Scientist: The target is a bacterial acyl-CoA thioesterase: MSWIDIAAAIAAQRHSNKDVVTASIDRINFVAPVYKGWVVNLKASVNYTSRTSMEVGVRVDAEDPKTGETFHTATAYTTFVALGANGKPIEVPSLELTTEDDKRRFSEGKARREQRLKEKRQD

The starting antibody Fv, numbered sequentially along each chain, is: VH: EVQLVESGGGVVQPGGSLRLSCAASGFDLYYDWMSWIRQAPGKGLEWVSGISPTRSQAYYRDSVKGRFTISRDNSRKTLYLQMNSLRAEDTAVYYCARMRNIFSPDDDEDYWGQGTTVTVSS VL: DIVMTQTPLSLPVTPGEPASISCRSNQDVDPDDDLDYVEWYLQKPGQSPRLLIYKASIQASGVPDRFSGSGAGTDFTLRISRVEAEDVGVYYCMQYGITSSTFGQGTKVDIK

Computed backbone of the complex, before any changes:
């Protein structure tokens, strides 16, 4: 859990060039096991930005050290807010959407954020 | 069922220390902003401190910076407030609260404990 | 630092009539859907506070429809369309910041 937050925070810090605070994290659903002694690979990217916030996706893959084969284990979505020197929220740079993957990740992140903002009741 | 139970309040002299605890059940502290909020006798609510999800980054009102320390133990599902150099103006009921997170679309509820009383007097 | 000022501080009401509570901040809270949040709480006598309204205008779970919120920028309002006896208590606005939060002084609503 903590390695996911650390990897995500680094991506947010690199994008914003500011200190960041973890504002939220979606619950993590592990879709494959990670065995003792396996290597965990983390790939973090900023998917979506609003004015002061960033969604970072972290892909978690597990690698069998004997074969080198990797398996997708989980994806986590974390929201960070950039902080200025006074500890208050500050604007973050816009994303440059140059590849189809950039555009897809942005569209999916925007949809997740809009869902977060529109829901009124949960059953 | 979500429940927050504060403990550790008491009577202490100025300059003394107390450690407040907040036991949580029915949810995982890891995912939530947790706060301490106080209410002096006959007065309004005052936010004291908060701690972020996951990374446990801590924030304080100016009047308690350097004297109070918020922390949590996710394995024990417990939030703490270490209060040092206590002053008469710190006298209050202290609430542990799980506040809604403004970035969470499913989050339209808050949870508050019953409070624990801190009295700072000679 | 943000200061939230409530008016009135005491509000005697007659059941069945509307009531309104104002909350004003000393700083412009920029309209940003992520960060432009004022929340309203009710603390009934002898109880812990409870969330009524979030994001300035959205009712929390289990809150009656007679409670509504409005406002943006520096001026925010809680309205009760028809006050009931169970609505007695102290109402607080709160500016919910990521790294700090600030309550108003409270408005005591009582039956005349």
């Amino acid at each position: 859990m903590s390695w996911i937050d650390i990897a995500a925070a680094i991506a947010a810090q690199r994008h914003s060039n500011k200190d960041v605070v973890t504002a939220s994290i979606d619950r993590i659903n592990f879709v494959a096991p990670v065995y003792k002694g396996w290597v965990v690979n983390l790939k973090a990217s900023v998917n979506y930005t609003s004015r002061t916030s960033m969604e970072v996706g972290v892909r978690v893959d597990a690698e069998d050290p004997k074969t080198g084969e990797t398996f997708h284990t989980a994806t986590a979505y974390t929201t960070f807010v950039a902080l200025g020197a006074n500890g208050k929220p500050i604007e973050v740079p816009s994303l440059e959407l140059t590849t189809e993957d950039d555009k897809r990740r942005f569209s999916e992140g925007k949809a997740r954020r809009e869902q977060r903002l529109k829901e009124k009741r949960q059953d | 069922e979500v429940q927050l139970v504060e403990s550790g309040g008491g009577v202490v002299q100025p300059g003394g220390s107390l450690r407040l605890s907040c036991a949580a059940s029915g949810f995982d502290l890891y995912y939530d902003w947790m706060s301490w909020i106080r209410q002096a006798p006959g007065k309004g609510l005052e936010w004291v401190s908060g701690i972020s999800p996951t990374r446990s980054q801590a924030y304080y009102r100016d009047s308690v910076k350097g004297r109070f320390t918020i922390s949590r133990d996710n394995s024990r599902k417990t939030l703490y407030l270490q209060m040092n150099s206590l002053r008469a103006e710190d006298t209050a009921v202290y609430y542990c609260a799980r506040m809604r997170n403004i970035f969470s679309p499913d989050d339209d509820e808050d949870y508050w404990g019953q409070g624990t009383t801190v009295t700072v007097s000679s | 630092d943000i200061v939230m000022t409530q008016t009135p501080l005491s509000l005697p009401v007659t059941p069945g009539e509307p009531a309104s509570i104002s909350c004003r901040s000393n700083q412009d809270v920029d309209p940003d859907d992520d960060l432009d949040y004022v929340e309203w709480y009710l603390q009934k006598p002898g109880q812990s506070p409870r969330l009524l309204i979030y994001k300035a205008s959205i009712q929390a779970s289990g809150v009656p429809d007679r409670f509504s919120g409005s406002g943006a920028g520096t001026d925010f309002t809680l309205r009760i369309s028809r006050v009931e006896a169970e609505d007695v208590g102290v109402y607080y606005c709160m500016q919910y910041g990521i790294t700090s939060s600030t309550f108003g002084q409270g408005t005591k609503v009582d039956i005349k």

Colleague: The structures and binding effects here are all computed, so however plausible they sound, none has been measured.

Scientist: Step one combines VH P53S in CDR-H2 with VL D30Q/D32Q/Y37W in CDR-L1. What happens?

Colleague: Predicted affinity falls. In the starting design, our first reference, VL D32 forms a salt bridge with target R51, and VL D30 lies close by. Glutamine lacks their charge, which may matter. VH P53 only grazes the target, and VL Y37 makes no lasting contact. The variant cannot be placed reliably, so its contacts are unknown.

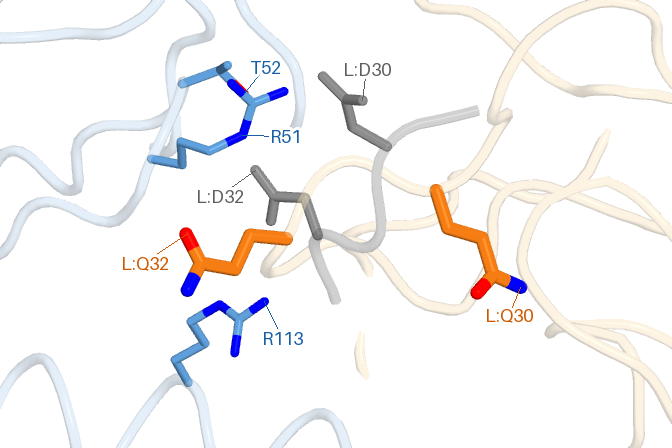
VL D32Q and D30Q are shown with target R51, T52 and R113, with old side chains in gray, new ones in orange and target residues in blue. The close-ups each come from a single predicted structure, whose polar contacts are dashed; the description keeps to bonds found in a majority of the models.

Scientist: What about VH Y30K/Y31Q in CDR-H1, with VL Q27D/D33W in CDR-L1?

Colleague: That is predicted to bind much more weakly, and its placement is also uncertain. Both VH tyrosines rest against target M1, and Y31 also covers target I25 and R27. Flexible polar side chains probably replace those rings poorly. VL D33W also removes a negative charge near target R113, while VL Q27 has no stable contact to lose. The reference stays.

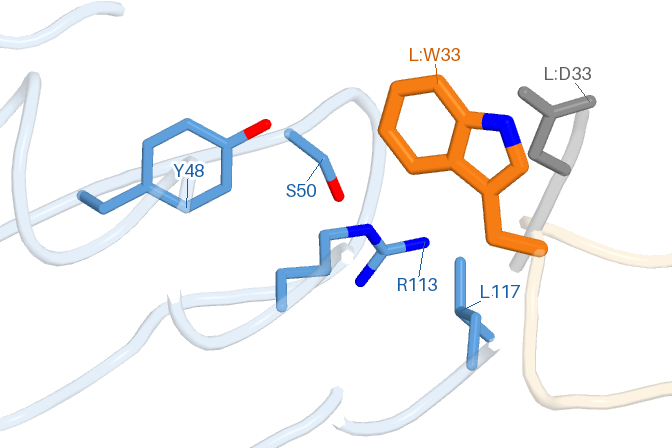
VL D33W is shown with target Y48, S50, R113 and L117.

Scientist: Next comes VH T54G/P105E, in CDR-H2 and CDR-H3, with VL D34E/L35F in CDR-L1.

Colleague: Predicted affinity rises, making this the reference. VH E105 hydrogen-bonds to target Q115, where proline leaned on target R116. VL E34 keeps the salt bridge to target R113 but drops the hydrogen bonds to target S50 and S53. VH G54 gives up threonine's hydrogen bond to target D5, while neighbouring VH P53 settles against target I25. VL F35 loses leucine's contacts with target T52 and P89. With gains and losses so mixed, no single edit earns the credit.

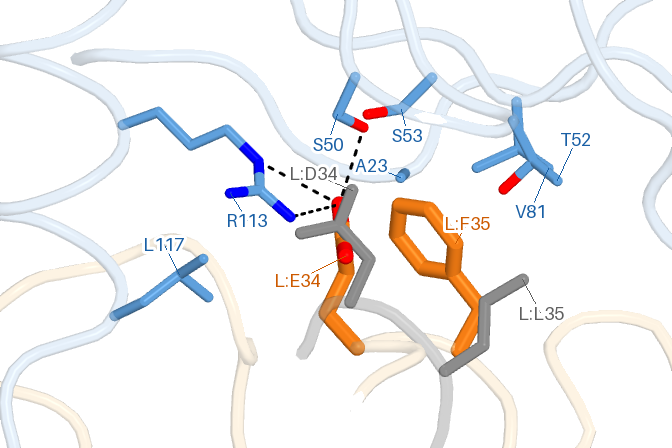
VL D34E and L35F are shown with target A23, S50, T52, S53, V81, R113 and L117.

Scientist: From there, how does VH Y31L with VL F35T fare?

Colleague: It is predicted to bind more weakly, so we keep the reference. VH Y31 lies across target I25, D26 and R27 and hydrogen-bonds to the backbone of target I28. Leucine, shorter and without a hydroxyl, retains only the I25 contact. Neither residue at VL 35 engages the target consistently in this comparison, so the tyrosine is the likelier loss.

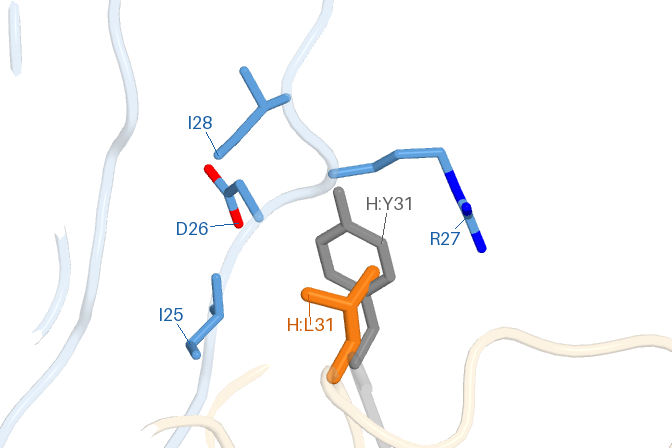
VH Y31L is shown with target I25, D26, R27 and I28.

Scientist: And VH Y30N/Y31I, both in CDR-H1?

Colleague: Again predicted affinity falls, and the edits are dropped. VH N30 loses tyrosine's contact with target I25, and VH I31 merely brushes target M1. Hydrophobicity alone seems insufficient at VH 31, where tyrosine offers both a broad ring and a polar tip, though no step changes it alone.

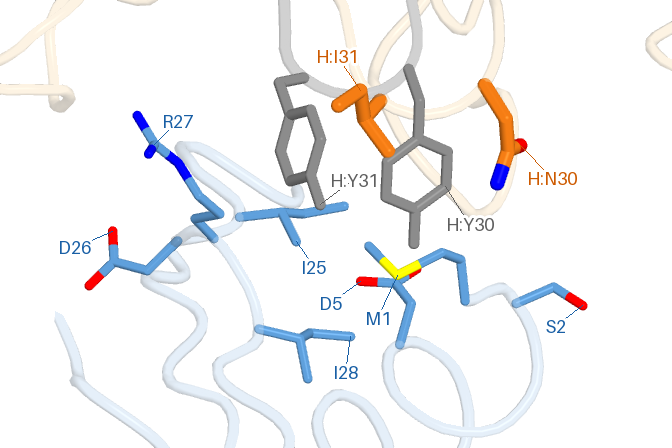
VH Y31I and Y30N are shown with target M1, S2, D5, I25, D26, R27 and I28.

Scientist: Step six is VH S52T/P53Y in CDR-H2, VH D106E in CDR-H3 and VL E34G.

Colleague: Predicted affinity falls sharply, with no trustworthy binding arrangement, so the reference stands. VH S52 and P53 sit by the target strand running from V21 to I25, where larger residues may not fit. Glycine at VL 34 cannot form the salt bridge to target R113. VH D106 has no persistent partner, making its edit harder to interpret.

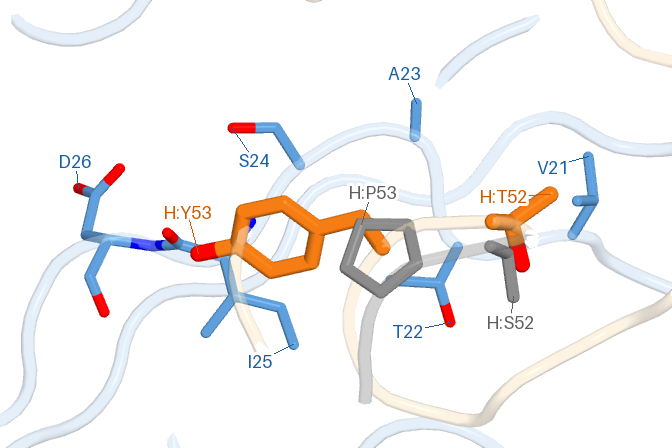
VH P53Y and S52T, overlaid on the reference pose, are shown with target V21 through D26.

Scientist: What does VH D32Y/Y111W do, in CDR-H1 and CDR-H3?

Colleague: This design is predicted to bind more tightly and becomes the reference. VH D32 has no regular contact, whereas the longer tyrosine hydrogen-bonds to target R27. VH 111 stays off the target with either ring, and VH D106 picks up a contact with target K120. The new hydrogen bond is a plausible explanation, but an indirect effect of the tryptophan remains possible.

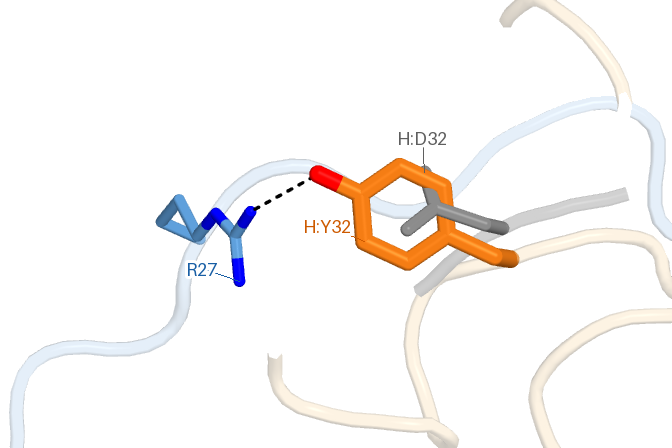
VH D32Y is shown with target R27.

Scientist: Suppose we make VH P53G in CDR-H2 and VH S104I/E105L/D108N in CDR-H3.

Colleague: Predicted affinity falls a long way, and the edits are discarded. The binder shifts on the target. Glycine loses proline's snug contact with target T22 and I25. VH L105 meets target L117, but VH I104 only skims target S24, and VH N108 contributes no contact. Meanwhile VH F103 leaves target T79, and VL F35 leaves target S53 and V81, which it touches in the current reference. Removing a rigid proline may help unsettle the fit.

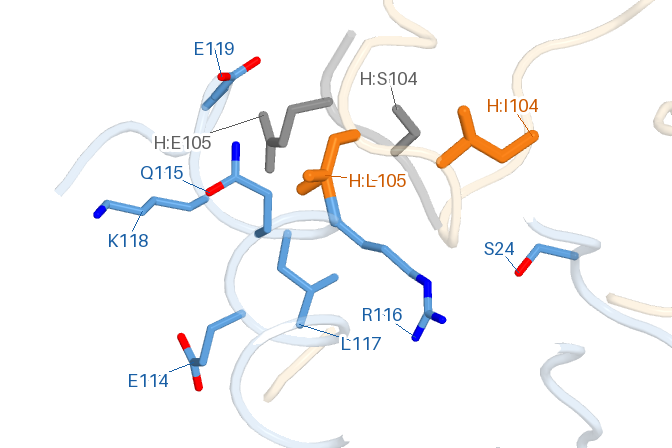
VH E105L and S104I are shown with target S24 and E114 through E119.

Scientist: How about VH G54A/R55K/Q57P in CDR-H2, plus VL S61P in CDR-L2?

Colleague: It is predicted to bind far more weakly, leaving the reference in place. VH R55 forms a salt bridge with target D5, lies along target I6 and A9, and hydrogen-bonds to the backbone of target V20. Lysine keeps the charge but none of those contacts. VH Q57 hydrogen-bonds to the backbone of target V20 and T22, which proline, having no donor, cannot do. Contacts at VH 54 and VL 61 hardly change, so the other edits are the stronger suspects.

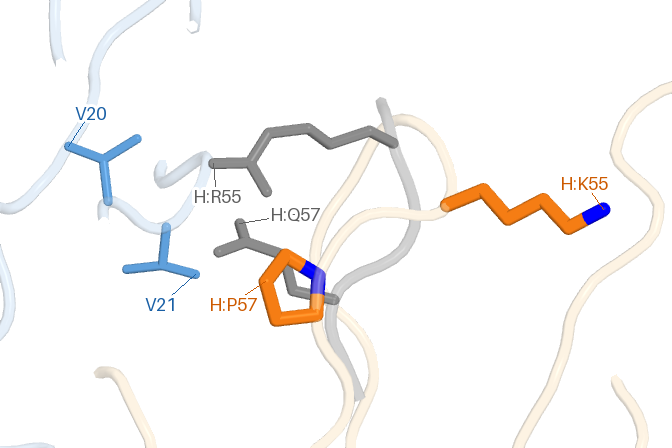
VH R55K and Q57P are shown with target V20 and V21, with the reference binder overlaid on the new pose.

Scientist: What if the only edit is VH R55L?

Colleague: Predicted affinity rises, and we carry it forward. Leucine gives up arginine's salt bridge and hydrogen bonds but stays against D5 and I6 on the target helix. VH Y30 now hydrogen-bonds to target D5 instead of the M1 backbone. My inference is that a compact nonpolar side chain suits this spot, avoiding the cost of pulling a charge out of water, while the tyrosine satisfies the aspartate.

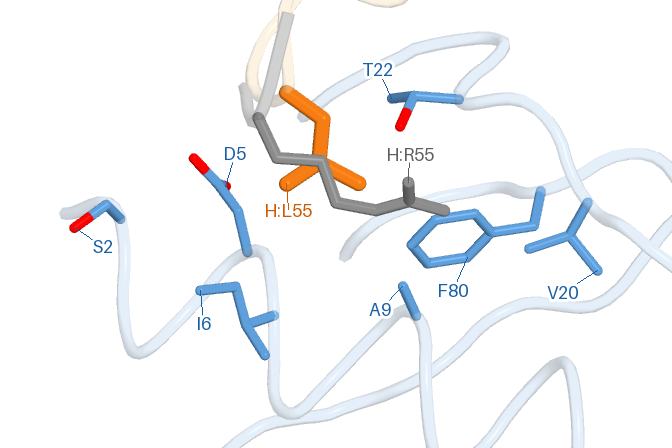
VH R55L is shown with target S2, D5, I6, A9, V20, T22 and F80.

Scientist: Then VH S104Y alone, in CDR-H3?

Colleague: Predicted affinity is essentially unchanged, so the reference remains. Serine hardly reaches target R116, while tyrosine rests on target S24. However, VH F103 loses target L117 and VH P53 loses target T22, which may cancel the gain.

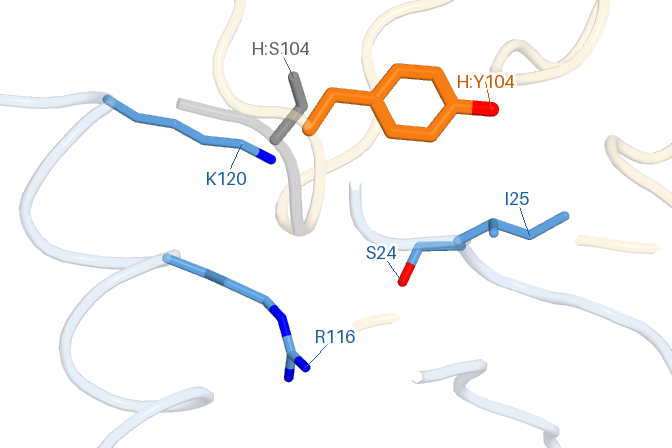
VH S104Y is shown with target S24, I25, R116 and K120.

Scientist: Step twelve pairs VH D106Y with VL S100Y in CDR-L3.

Colleague: The pair is predicted to bind more weakly and is set aside. Unlike the unengaged aspartate, VH Y106 contacts target L117, K118 and E119, and its neighbours gain hydrogen bonds to that backbone. VL 100 stays clear of the target either way. But VH F103 comes away from target R116 and L117, and VL I98 from target A23.

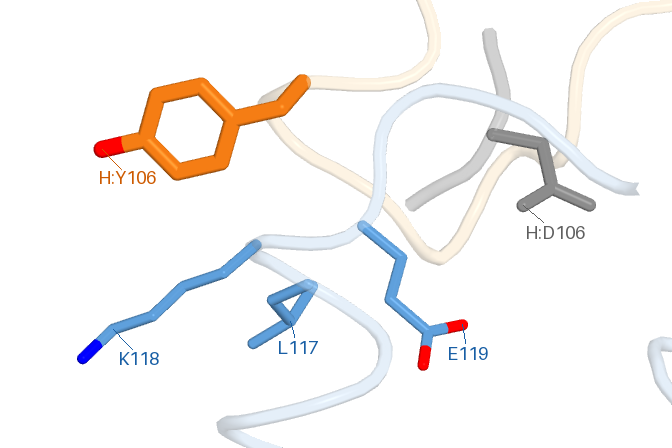
VH D106Y is shown with target L117, K118 and E119, with the reference binder overlaid on the new pose.

Scientist: What does VH D106Y do by itself?

Colleague: Predicted affinity falls here too, so the aspartate stays. Tyrosine lies against target K118, E119 and K120, while VH F103 loses target R116 and VL D30 loses its salt bridge to target R51. Touching these flexible, charged residues near the target's end apparently does not repay disturbing existing contacts.

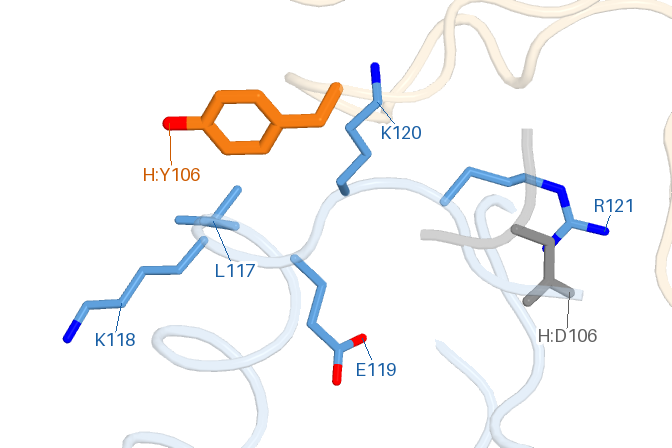
VH D106Y is shown with target L117 through R121, with the reference binder overlaid on the new pose.

Scientist: And VH S104Y/D106Y together?

Colleague: Predicted affinity is about level with the reference, which we keep. VH Y104 hydrogen-bonds to target D26 and contacts target R116 and R121, while VH Y106 meets target K118 and K120. VH F103 again loses target R116 and L117. S104Y seems to offset the cost of D106Y, without a net gain.

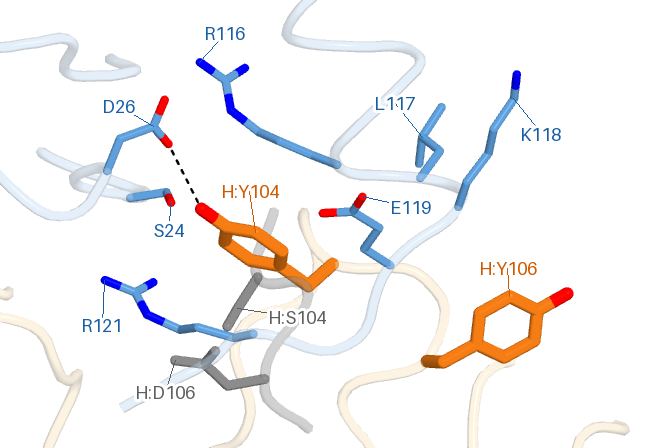
VH S104Y and D106Y are shown with target S24, D26, R116, L117, K118, E119 and R121.

Scientist: What about VH D106Y with VL T99V in CDR-L3?

Colleague: It is predicted to bind about as tightly as the reference, so neither edit is adopted. Valine loses threonine's hydrogen bond to the backbone of target G87, but keeps target L83 and adds target V21, both nonpolar partners. VH Y106 touches target R116 and E119, with the same VH F103 losses. Valine may compensate for the tyrosine, though it is untested alone.

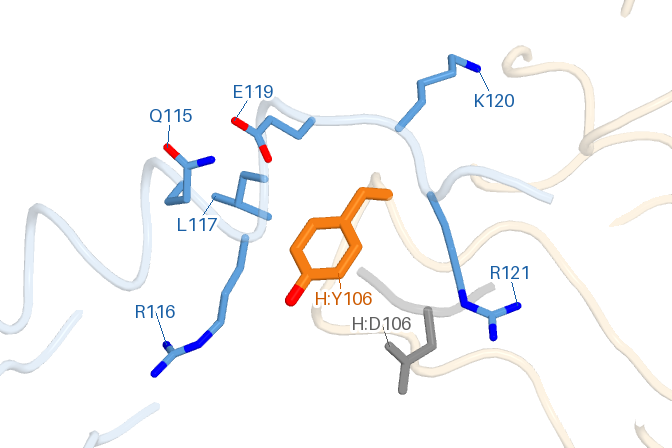
VH D106Y is shown with target Q115, R116, L117, E119, K120 and R121, with the reference binder overlaid on the new pose.

Scientist: Now take VH E105L/D106Y/D108P with VL E34G.

Colleague: Predicted affinity falls steeply, and no dependable pose emerges. The edits remove VH E105's hydrogen bond to target Q115 and VL E34's salt bridge to target R113, and put a proline near target K120. Stripping so much negative charge opposite a basic stretch is a plausible cause, although the edits cannot be separated.

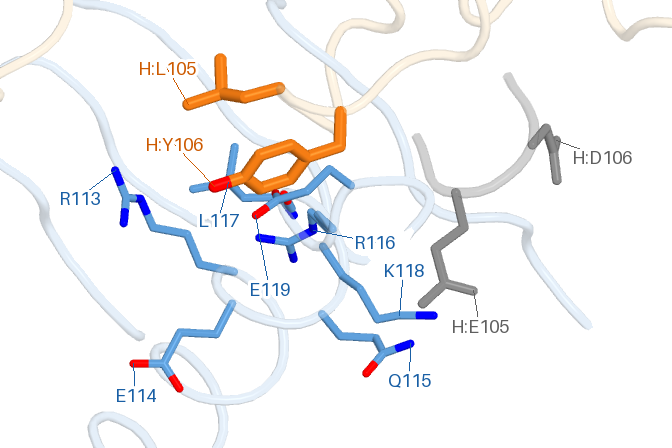
VH E105L and D106Y, overlaid on the reference pose, are shown with target R113 through E119.

Scientist: Which design is best overall?

Colleague: The reference from step ten, carrying VH D32Y/T54G/R55L/P105E/Y111W and VL D34E/L35F. It is predicted to bind much more tightly than the start, with moderate confidence in its interface.

Its sequence is: VH: EVQLVESGGGVVQPGGSLRLSCAASGFDLYYYWMSWIRQAPGKGLEWVSGISPGLSQAYYRDSVKGRFTISRDNSRKTLYLQMNSLRAEDTAVYYCARMRNIFSEDDDEDWWGQGTTVTVSS VL: DIVMTQTPLSLPVTPGEPASISCRSNQDVDPDDEFDYVEWYLQKPGQSPRLLIYKASIQASGVPDRFSGSGAGTDFTLRISRVEAEDVGVYYCMQYGITSSTFGQGTKVDIK

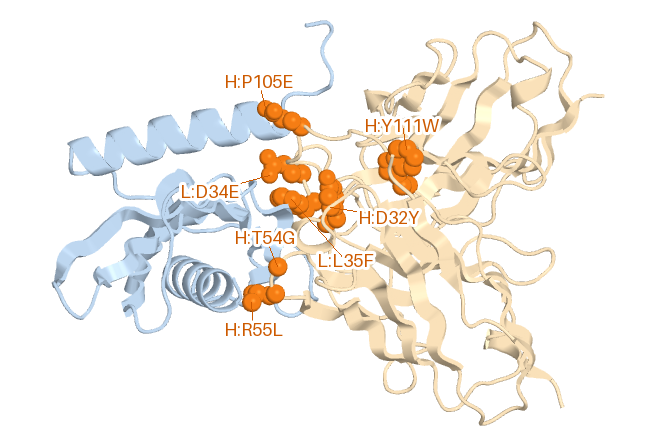
The final complex is shown with the target in pale blue, the binder in pale orange and side chains that differ from the start as orange spheres.

Scientist: So what does this target want from a binder?

Colleague: The predictions favor covering the target's V20 to I25 strand and nearby residues with rings and nonpolar side chains: VH W33, P53, Y59 and F103, and VL F35 and I98. VH Q57 adds hydrogen bonds to that strand's backbone. Tyrosines at VH 30, 31 and 32 suit target D5 and the stretch from I25 to I28, and leucine outperforms arginine at VH 55, against target D5 and I6.

Around that centre, the predictions favor acidic residues: VL D30 and D33 toward target R51, VL E34 toward target R113, and VH E105 toward target Q115 and K118. They disfavor replacing the CDR-H1 tyrosines, VH P53 or VH Q57, or stripping those acids, though that evidence comes from combined edits. Extra tyrosines at VH 104 and 106 add contacts but no predicted affinity, apparently because they cost contacts the binder already has.